The target was a YlbF family regulator from Eubacteriales, or possibly one domain of it. The site was a largely helical surface, together with some loop residues, that mixed hydrophobic and charged side chains.

The target's sequence: MDRIIEKNLEALVYAVKNSQEYAEYQRIRELVHADPEKEKAIHEFRRRNFELHMRRDVDLFTETDRLEREFAPLRAEPYVNEYLAAELAVCRMVQHINYRLMEEIEFDLGFE

The starting binder, a 71-residue miniprotein: MFSRASTLFIGTLILRAARSSEEAAIRAFERLTEGYSPEEREELKFQMFNRYQRENPEDFEILRRVFIATQ

Predicted complex (target, then binder):
């Protein structure tokens, strides 16, 4: 690895770890993690939602609505919506970095 | 099981391949998960799904179709 490339990667990682998005995610994650039943319920909803969307034999519109209504009480609990939003914000930041690298570095990936 | 960054990077590659065709996106997923157990592939799909569901609806639907096609 070129020493200049490594230095800039270290700076980028430092910037990500010191961002507002990362700090908010870590703060909220700690709060959700302190309540294992809440964390388990979020994971269970995500699992059920994923499994529902992988099915071919259901009215996805109707079944998604029913599942979201079942999840609504959990969303009303403290920190749940903030956790989901904070996680998404970090994901968007990392995804933006990935998109910039892929678009700015002209490299054939061989899948297209 | 999979890091968040790794999941998002794989998703980026699949969506980029999908700009050419759905078949290219399927090939990308299969090549990027070569050597994964069936359970590891399903867990990766689960993690990608959760991270992309709130993204652009078009991107999400592309990933969903790829995941179903690679059952």
């Amino acid at each position: 690895m070129d020493r200049i490339i490594e230095k800039n990667l270290e700076a980028l990682v430092y910037a990500v770890k010191n961002s507002q998005e990362y700090a908010e995610y870590q703060r909220i994650r700690e709060l959700v993690h302190a309540d294992p039943e809440k964390e388990k319920a979020i994971h269970e909803f995500r699992r059920r939602n994923f499994e529902l969307h992988m099915r071919r034999d259901v009215d996805l519109f109707t079944e998604t609505d029913r599942l979201e209504r079942e999840f609504a009480p959990l969303r009303a609990e403290p920190y749940v919506n903030e956790y989901l939003a904070a996680e998404l914000a970090v994901c968007r930041m990392v995804q933006h970095i990935n998109y910039r690298l892929m678009e700015e570095i002209e490299f054939d990936l061989g899948f297209e | 099981m999979f890091s968040r960054a790794s999941t998002l990077f794989i998703g980026t590659l699949i969506l980029r391949a999908a700009r050419s065709s759905e078949e290219a996106a399927i090939r990308a997923f299969e090549r990027l998960t070569e050597g994964y157990s069936p359970e590891e592939r399903e867990e990766l799909k689960f993690q990608m799904f959760n991270r992309y569901q709130r993204e652009n609806p078009e991107d999400f639907e592309i990933l969903r179709r790829v995941f179903i096609a690679t059952q």

Every structure and outcome here came from computation, and no affinity was measured. Each design edited the binder of the parent sequence, the best so far, and was compared with it.

The first design put aspartate in place of Phe46, which lay against the target's His43, Arg46, Arg47 and Phe50, and leucine in place of Glu55, which paired with target Arg92. The edits were predicted to be tolerated, and the parent sequence stayed. Asp46 kept Phe50 and formed a salt bridge with Arg47, while Leu55 met Leu88, Cys91, Arg92 and Gln95. Packing gained at one position may have offset packing lost at the other.

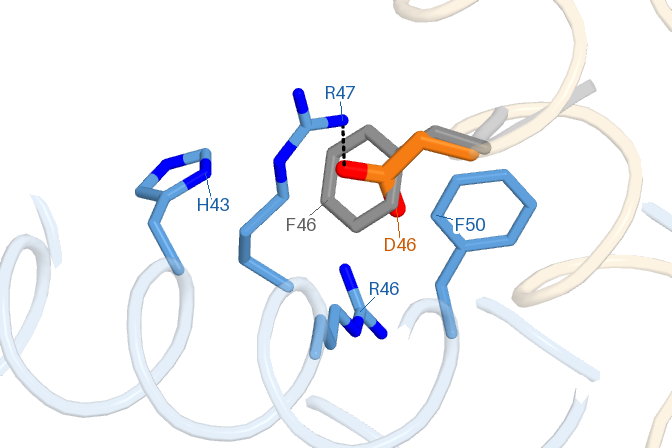
Aspartate in place of Phe46 beside His43, Arg46, Arg47 and Phe50, with the old side chain gray, the new one orange and target residues blue. These views use one predicted model apiece and draw its polar contacts as dashes; the text goes by what most predictions agree on, which may be fewer bonds.

Next came valine in place of Arg51, which touched target Cys91, and isoleucine in place of Asp59, which grazed target Tyr99. Predicted to be neutral, the pair was not kept. Valine still reached Cys91 and isoleucine found no lasting partner, so little had apparently been exchanged.

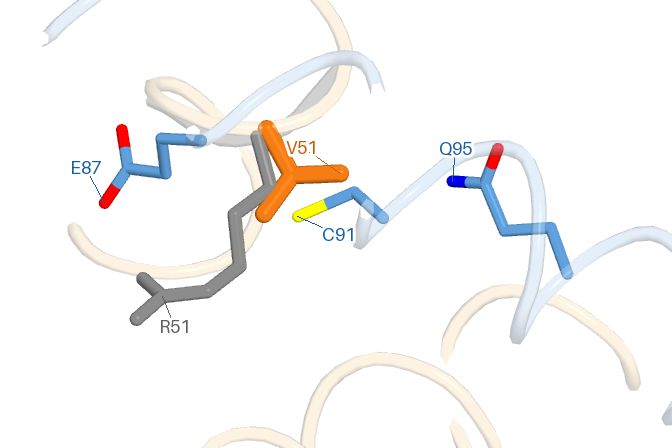
Valine in place of Arg51, near target Glu87, Cys91 and Gln95.

On the binder's first helix, tryptophan went in place of Leu13, which rested on target Met102 and Leu109, and isoleucine in place of Leu15, at the fringe of target Gln95 and Tyr99. This was predicted to be tolerated, without displacing the parent sequence. Tryptophan reached Phe107 and Phe111 as well, but binder Arg4 lost its bonds to target Tyr25 and Glu87, perhaps cancelling the gain.

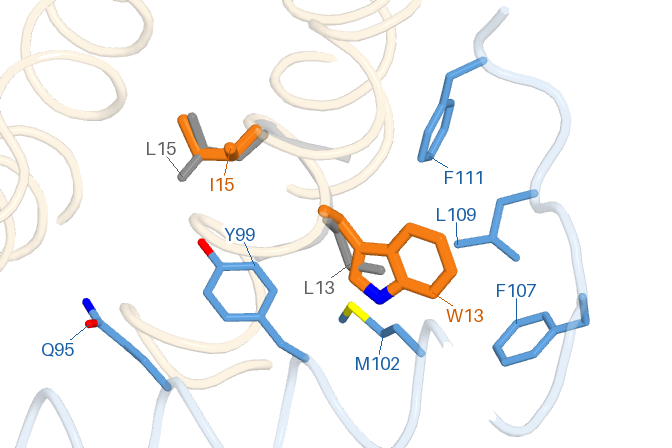
Tryptophan in place of Leu13 and isoleucine in place of Leu15, with target Gln95, Tyr99, Met102, Phe107, Leu109 and Phe111.

Another design had aspartate in place of Ala28, a neighbor of target Phe111, and proline in place of Glu43, which paired with target Arg47. The prediction was that these were damaging. Asp28 set a charge against the aromatic ring, and proline gave up the salt bridge and may have strained the third helix.

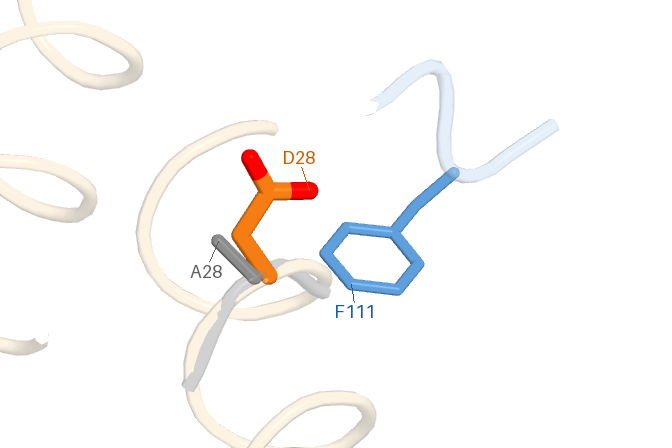
Aspartate in place of Ala28, beside target Phe111.

Phenylalanine in place of the peripheral Leu15 was combined with methionine in place of Phe46, the ring spanning four target residues. The combination was predicted to be damaging. Phe15 made no stable contact, and Met46 kept only Arg47 and Phe50. Reduced coverage may have mattered, though aspartate had covered no more in a tolerated design.

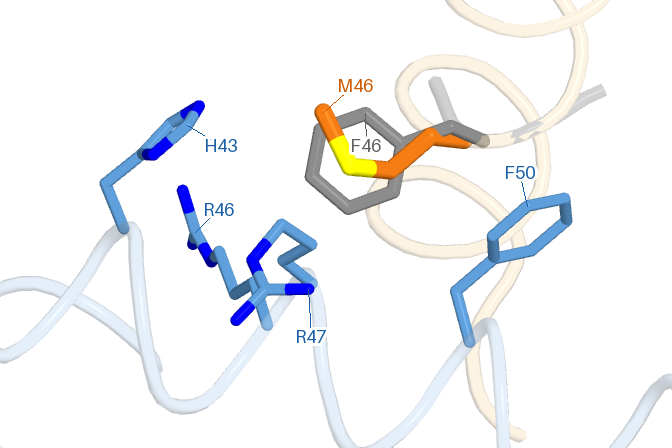
Methionine in place of Phe46, with target His43, Arg46, Arg47 and Phe50.

Then came leucine in place of Arg16, which bonded to the target's Met102 backbone and Glu112, and arginine in place of Ser20, which touched Glu112. The edits were predicted to be tolerated but were not adopted. Leu16 lay on Tyr99 and Met102, and Arg20 paired with Asp108, so one salt bridge seemingly stood in for another.

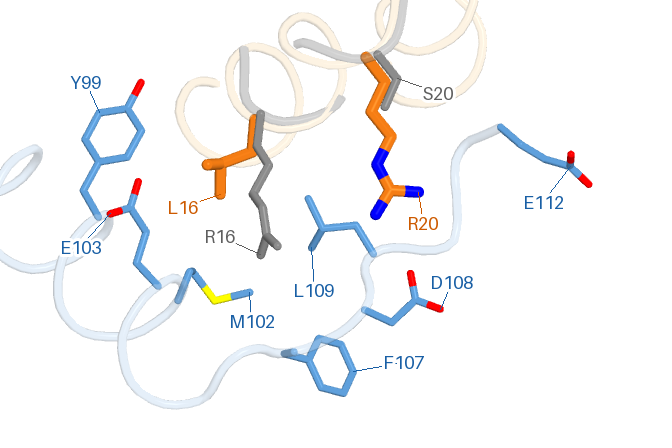
Leucine in place of Arg16 and arginine in place of Ser20, near target Tyr99, Met102, Asp108 and Glu112.

The following design put glutamate in place of Arg31, which lay on target Phe111, and aspartate in place of Glu42, which brushed target Phe50. It was predicted to be advantageous and became the parent sequence. Glu31 kept the Phe111 contact, and Asp42 took over the salt bridge to Arg47 from binder Glu43. Asp42 may have been better positioned, but neither edit was tested alone.

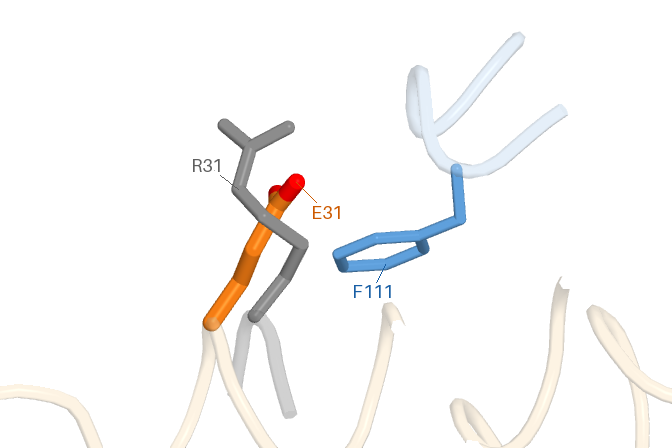
Glutamate in place of Arg31, beside target Phe111.

Tryptophan was then tried in place of Glu31, on target Phe111, with asparagine in place of Gln71, which hydrogen-bonded to the backbone of target Met54. This pair was predicted to be damaging. Tryptophan touched Phe111, but binder Leu32 no longer did, and the shorter asparagine lost its bond. Crowding and insufficient reach were both plausible causes.

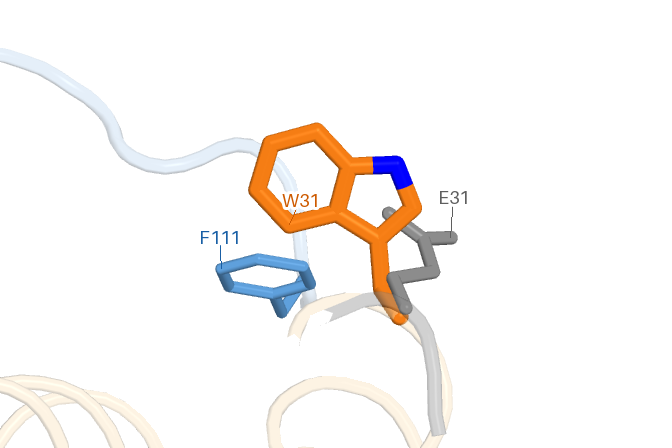
Tryptophan in place of Glu31, beside target Phe111.

Arginine in place of Thr12, which touched target Asn98, Tyr99 and Met102, came with lysine in place of Arg51, which met target Glu87 and Cys91 but sat near the positive Arg46. Predicted to be advantageous, both edits were carried forward. Arg12 lay along Asn98 and Met102, while Lys51 only skimmed Cys91. Binder Tyr52 gained a hydrogen bond to Gln95, and binder Arg54 one to the Leu84 backbone. Relief of repulsion from the target's Arg46 and Arg75 may have helped.

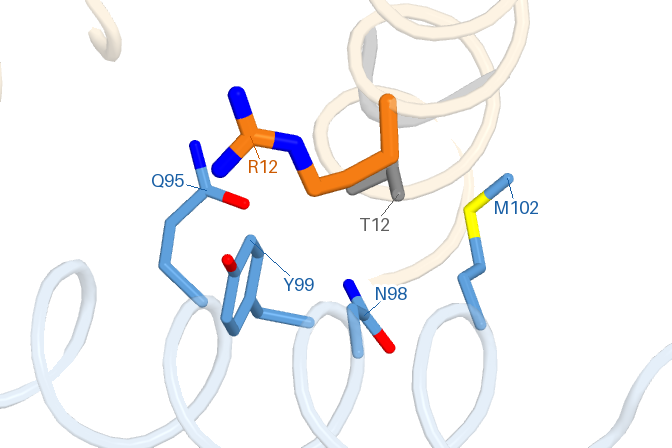
Arginine in place of Thr12, with target Gln95, Asn98, Tyr99 and Met102.

The next edits were glycine in place of Glu31, on target Phe111, and aspartate in place of Lys45, on target Phe50. They were predicted to be severely damaging. Glycine left Phe111 and probably loosened the second helix, while Asp45 still touched Phe50 but offered the ring less hydrocarbon than lysine had.

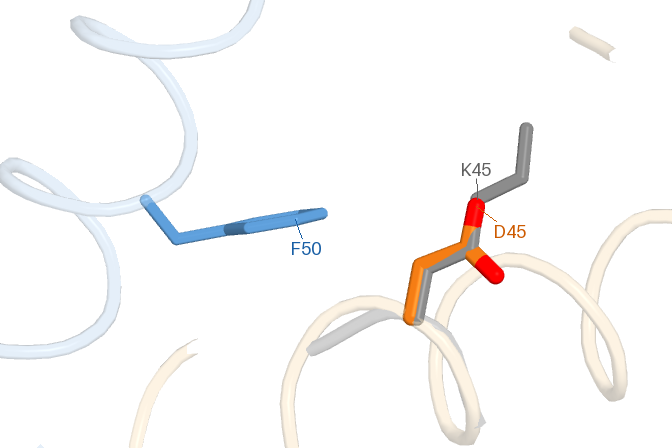
Aspartate in place of Lys45, beside target Phe50.

Phenylalanine went in place of Leu13, on target Met102 and Leu109, and glutamine in place of Asn50, on target Arg46. The design was predicted to be damaging, although both residues kept their partners. Binder Arg12 and Arg16 each lost a contact, but the cause was unclear, since the larger tryptophan had been tolerated at position 13.

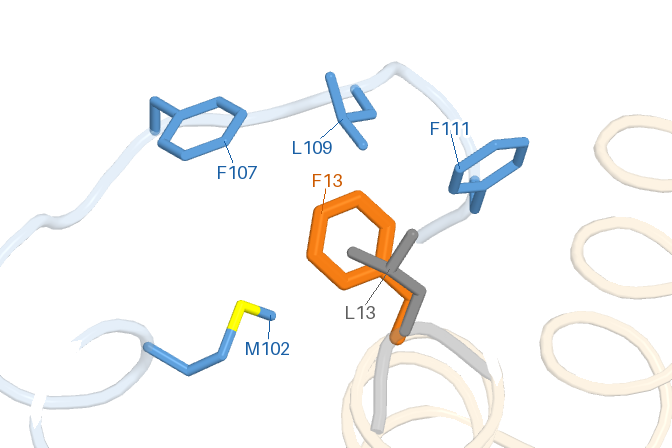
Phenylalanine in place of Leu13, with target Met102, Phe107, Leu109 and Phe111.

Isoleucine in place of Arg4, which paired with target Glu87 but sat close to target Arg46, was joined by methionine in place of Glu55, which contacted target Arg92 and Gln95. These were predicted to be advantageous and gave a new parent sequence. Ile4 settled on Tyr25 and Val90, and Met55 stretched across Cys91, Arg92 and Gln95. Hydrophobic packing and one less repulsion likely suited this surface, though the two contributions could not be separated.

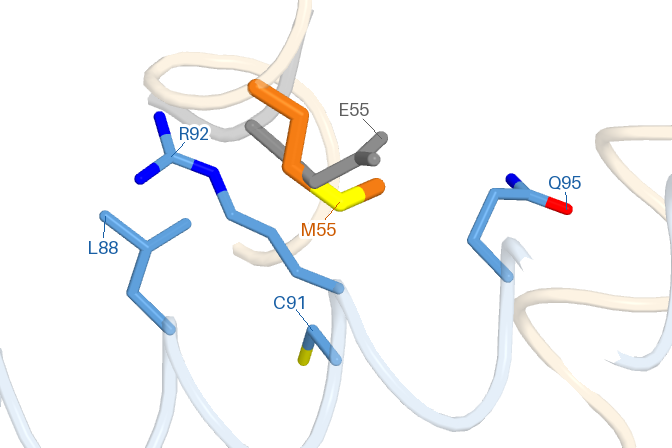
Methionine in place of Glu55, with target Leu88, Cys91, Arg92 and Gln95.

Tryptophan then went in place of Arg16, which engaged target Met102, Leu109 and Glu112, and lysine in place of Ser20, beside Glu112. The change was predicted to be neutral, and the parent sequence stood. Trp16 covered Met102, Glu103 and Leu109 and bonded to the Phe107 backbone. Lys20 picked up the Glu112 salt bridge, probably compensating for the arginine.

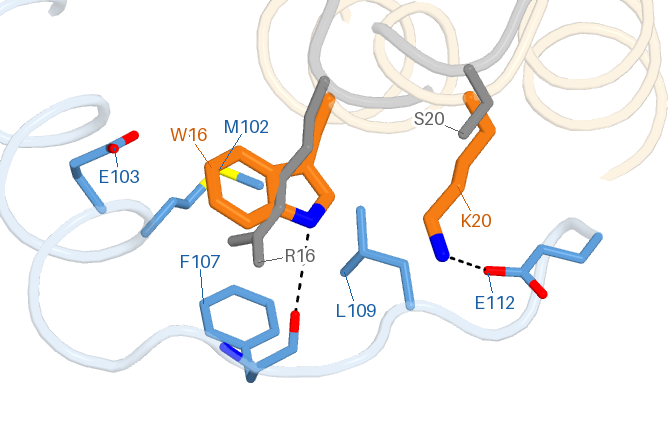
Tryptophan in place of Arg16 and lysine in place of Ser20, with target Met102, Glu103, Phe107, Leu109 and Glu112.

Valine in place of Leu32, on target Phe111, accompanied tyrosine in place of Phe49, which nestled among target Asn49, Phe50, His53 and Met54. Together they were predicted to be damaging. Valine fell short of Phe111, and tyrosine gained a hydrogen bond to His53 but lost Asn49. The bond apparently did not repay the lost packing.

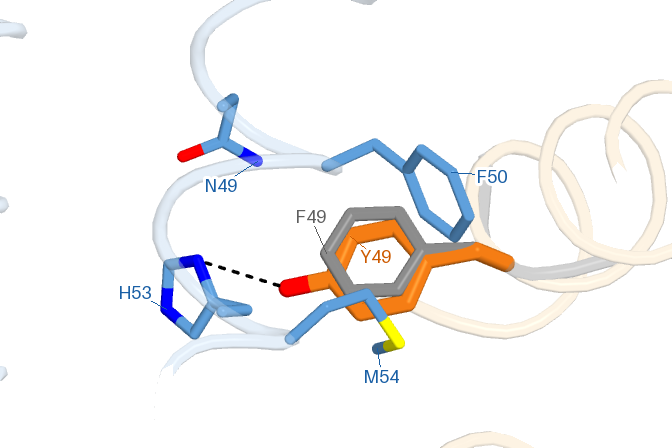
Tyrosine in place of Phe49, with target Asn49, Phe50, His53 and Met54.

The same two patches saw valine in place of Glu31, on target Phe111, and arginine in place of Phe49, with its four target neighbors. This too was predicted to be damaging. Valine kept Phe111, but arginine lost His53 and Met54 and approached the target's Arg46, likely trading a close fit for repulsion.

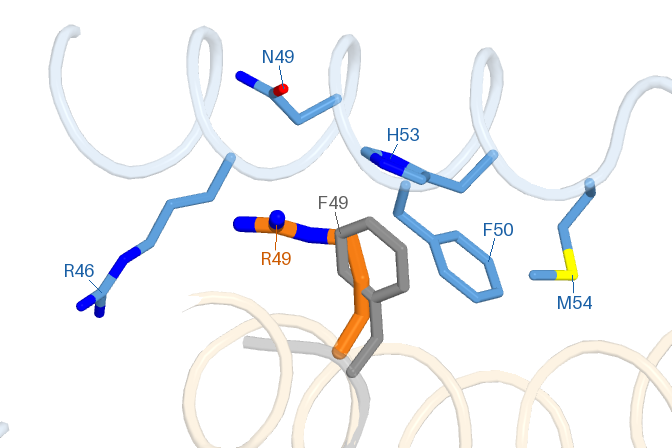
Arginine in place of Phe49, with target Arg46, Asn49, Phe50, His53 and Met54.

Aspartate went in place of Leu8, which sat on target Cys91 and Val94, and glycine in place of Asp42, the partner of target Arg47. These edits were predicted to be damaging. Asp8 left the hydrophobic pair for hydrogen bonds with Gln95 and Asn98, probably a poor exchange. Glycine gave up the salt bridge, although binder Glu43 recovered it.

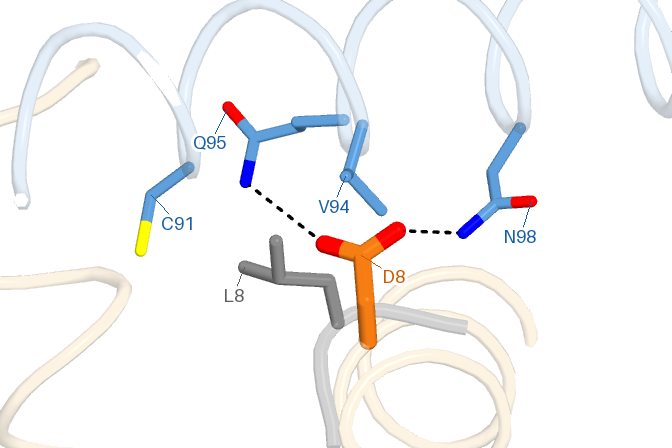
Aspartate in place of Leu8, with target Cys91, Val94, Gln95 and Asn98.

Arginine was also tried in place of Leu8, on target Cys91 and Val94, with glutamate in place of Phe46, on target His43, Arg46, Arg47 and Phe50. The result was predicted to be heavily damaging. Arg8 kept both neighbors and bonded to Gln95, while binder Arg12 and Tyr52 lost their bonds to it. Glu46 paired with Arg47 but left His43 and Arg46. Since aspartate had been tolerated at position 46, charge at position 8 was the likelier, though unproven, cause.

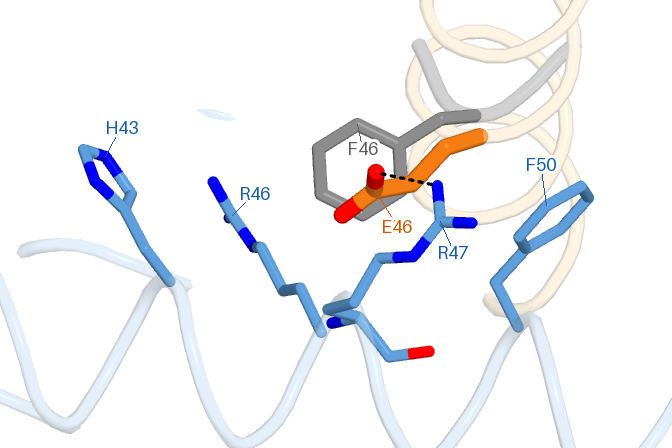
Glutamate in place of Phe46, with target His43, Arg46, Arg47 and Phe50.

The best design overall carried Ile4, Arg12, Glu31, Asp42, Lys51 and Met55. It was predicted to be far better than the start, with a confidently modelled interface.

Its sequence: MFSIASTLFIGRLILRAARSSEEAAIRAFEELTEGYSPEERDELKFQMFNKYQRMNPEDFEILRRVFIATQ

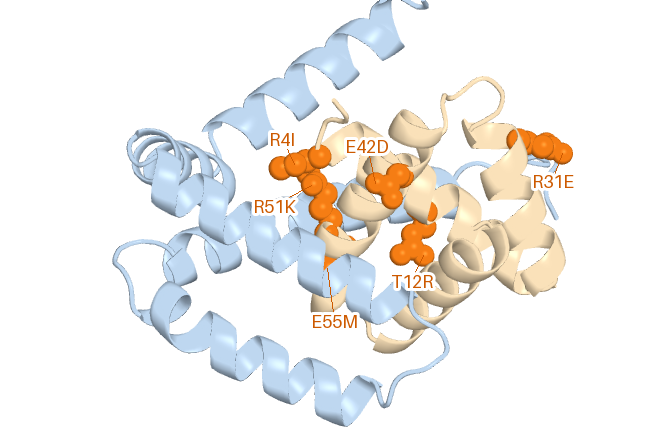
The whole final complex, with the target pale blue, the binder pale orange and side chains that differ from the start as orange spheres.

Because edits came in pairs, the lessons for single positions remained inferences. The predictions favored hydrophobic side chains along the target's Tyr25, Val90, Cys91 and Val94, supplied by binder Ile4, Leu8 and Met55. Around target Phe50 they favored phenylalanine at binder position 49, with Phe46 and Lys45 alongside and an acid at 42 facing Arg47. At target Phe111 they favored binder Ala28, Glu31 and Leu32. Binder Arg12 and Tyr52 provided hydrogen bonds to target Gln95, and Gln71 reached the Met54 backbone, while positions 16 and 20 accepted varied residues in designs that kept a salt bridge to the acidic tail.

The predictions weighed against charge at binder positions 8 and 28, positive side chains near target Arg46, glycine or proline within the helices, and shortening side chains that reached Phe111 or Met54.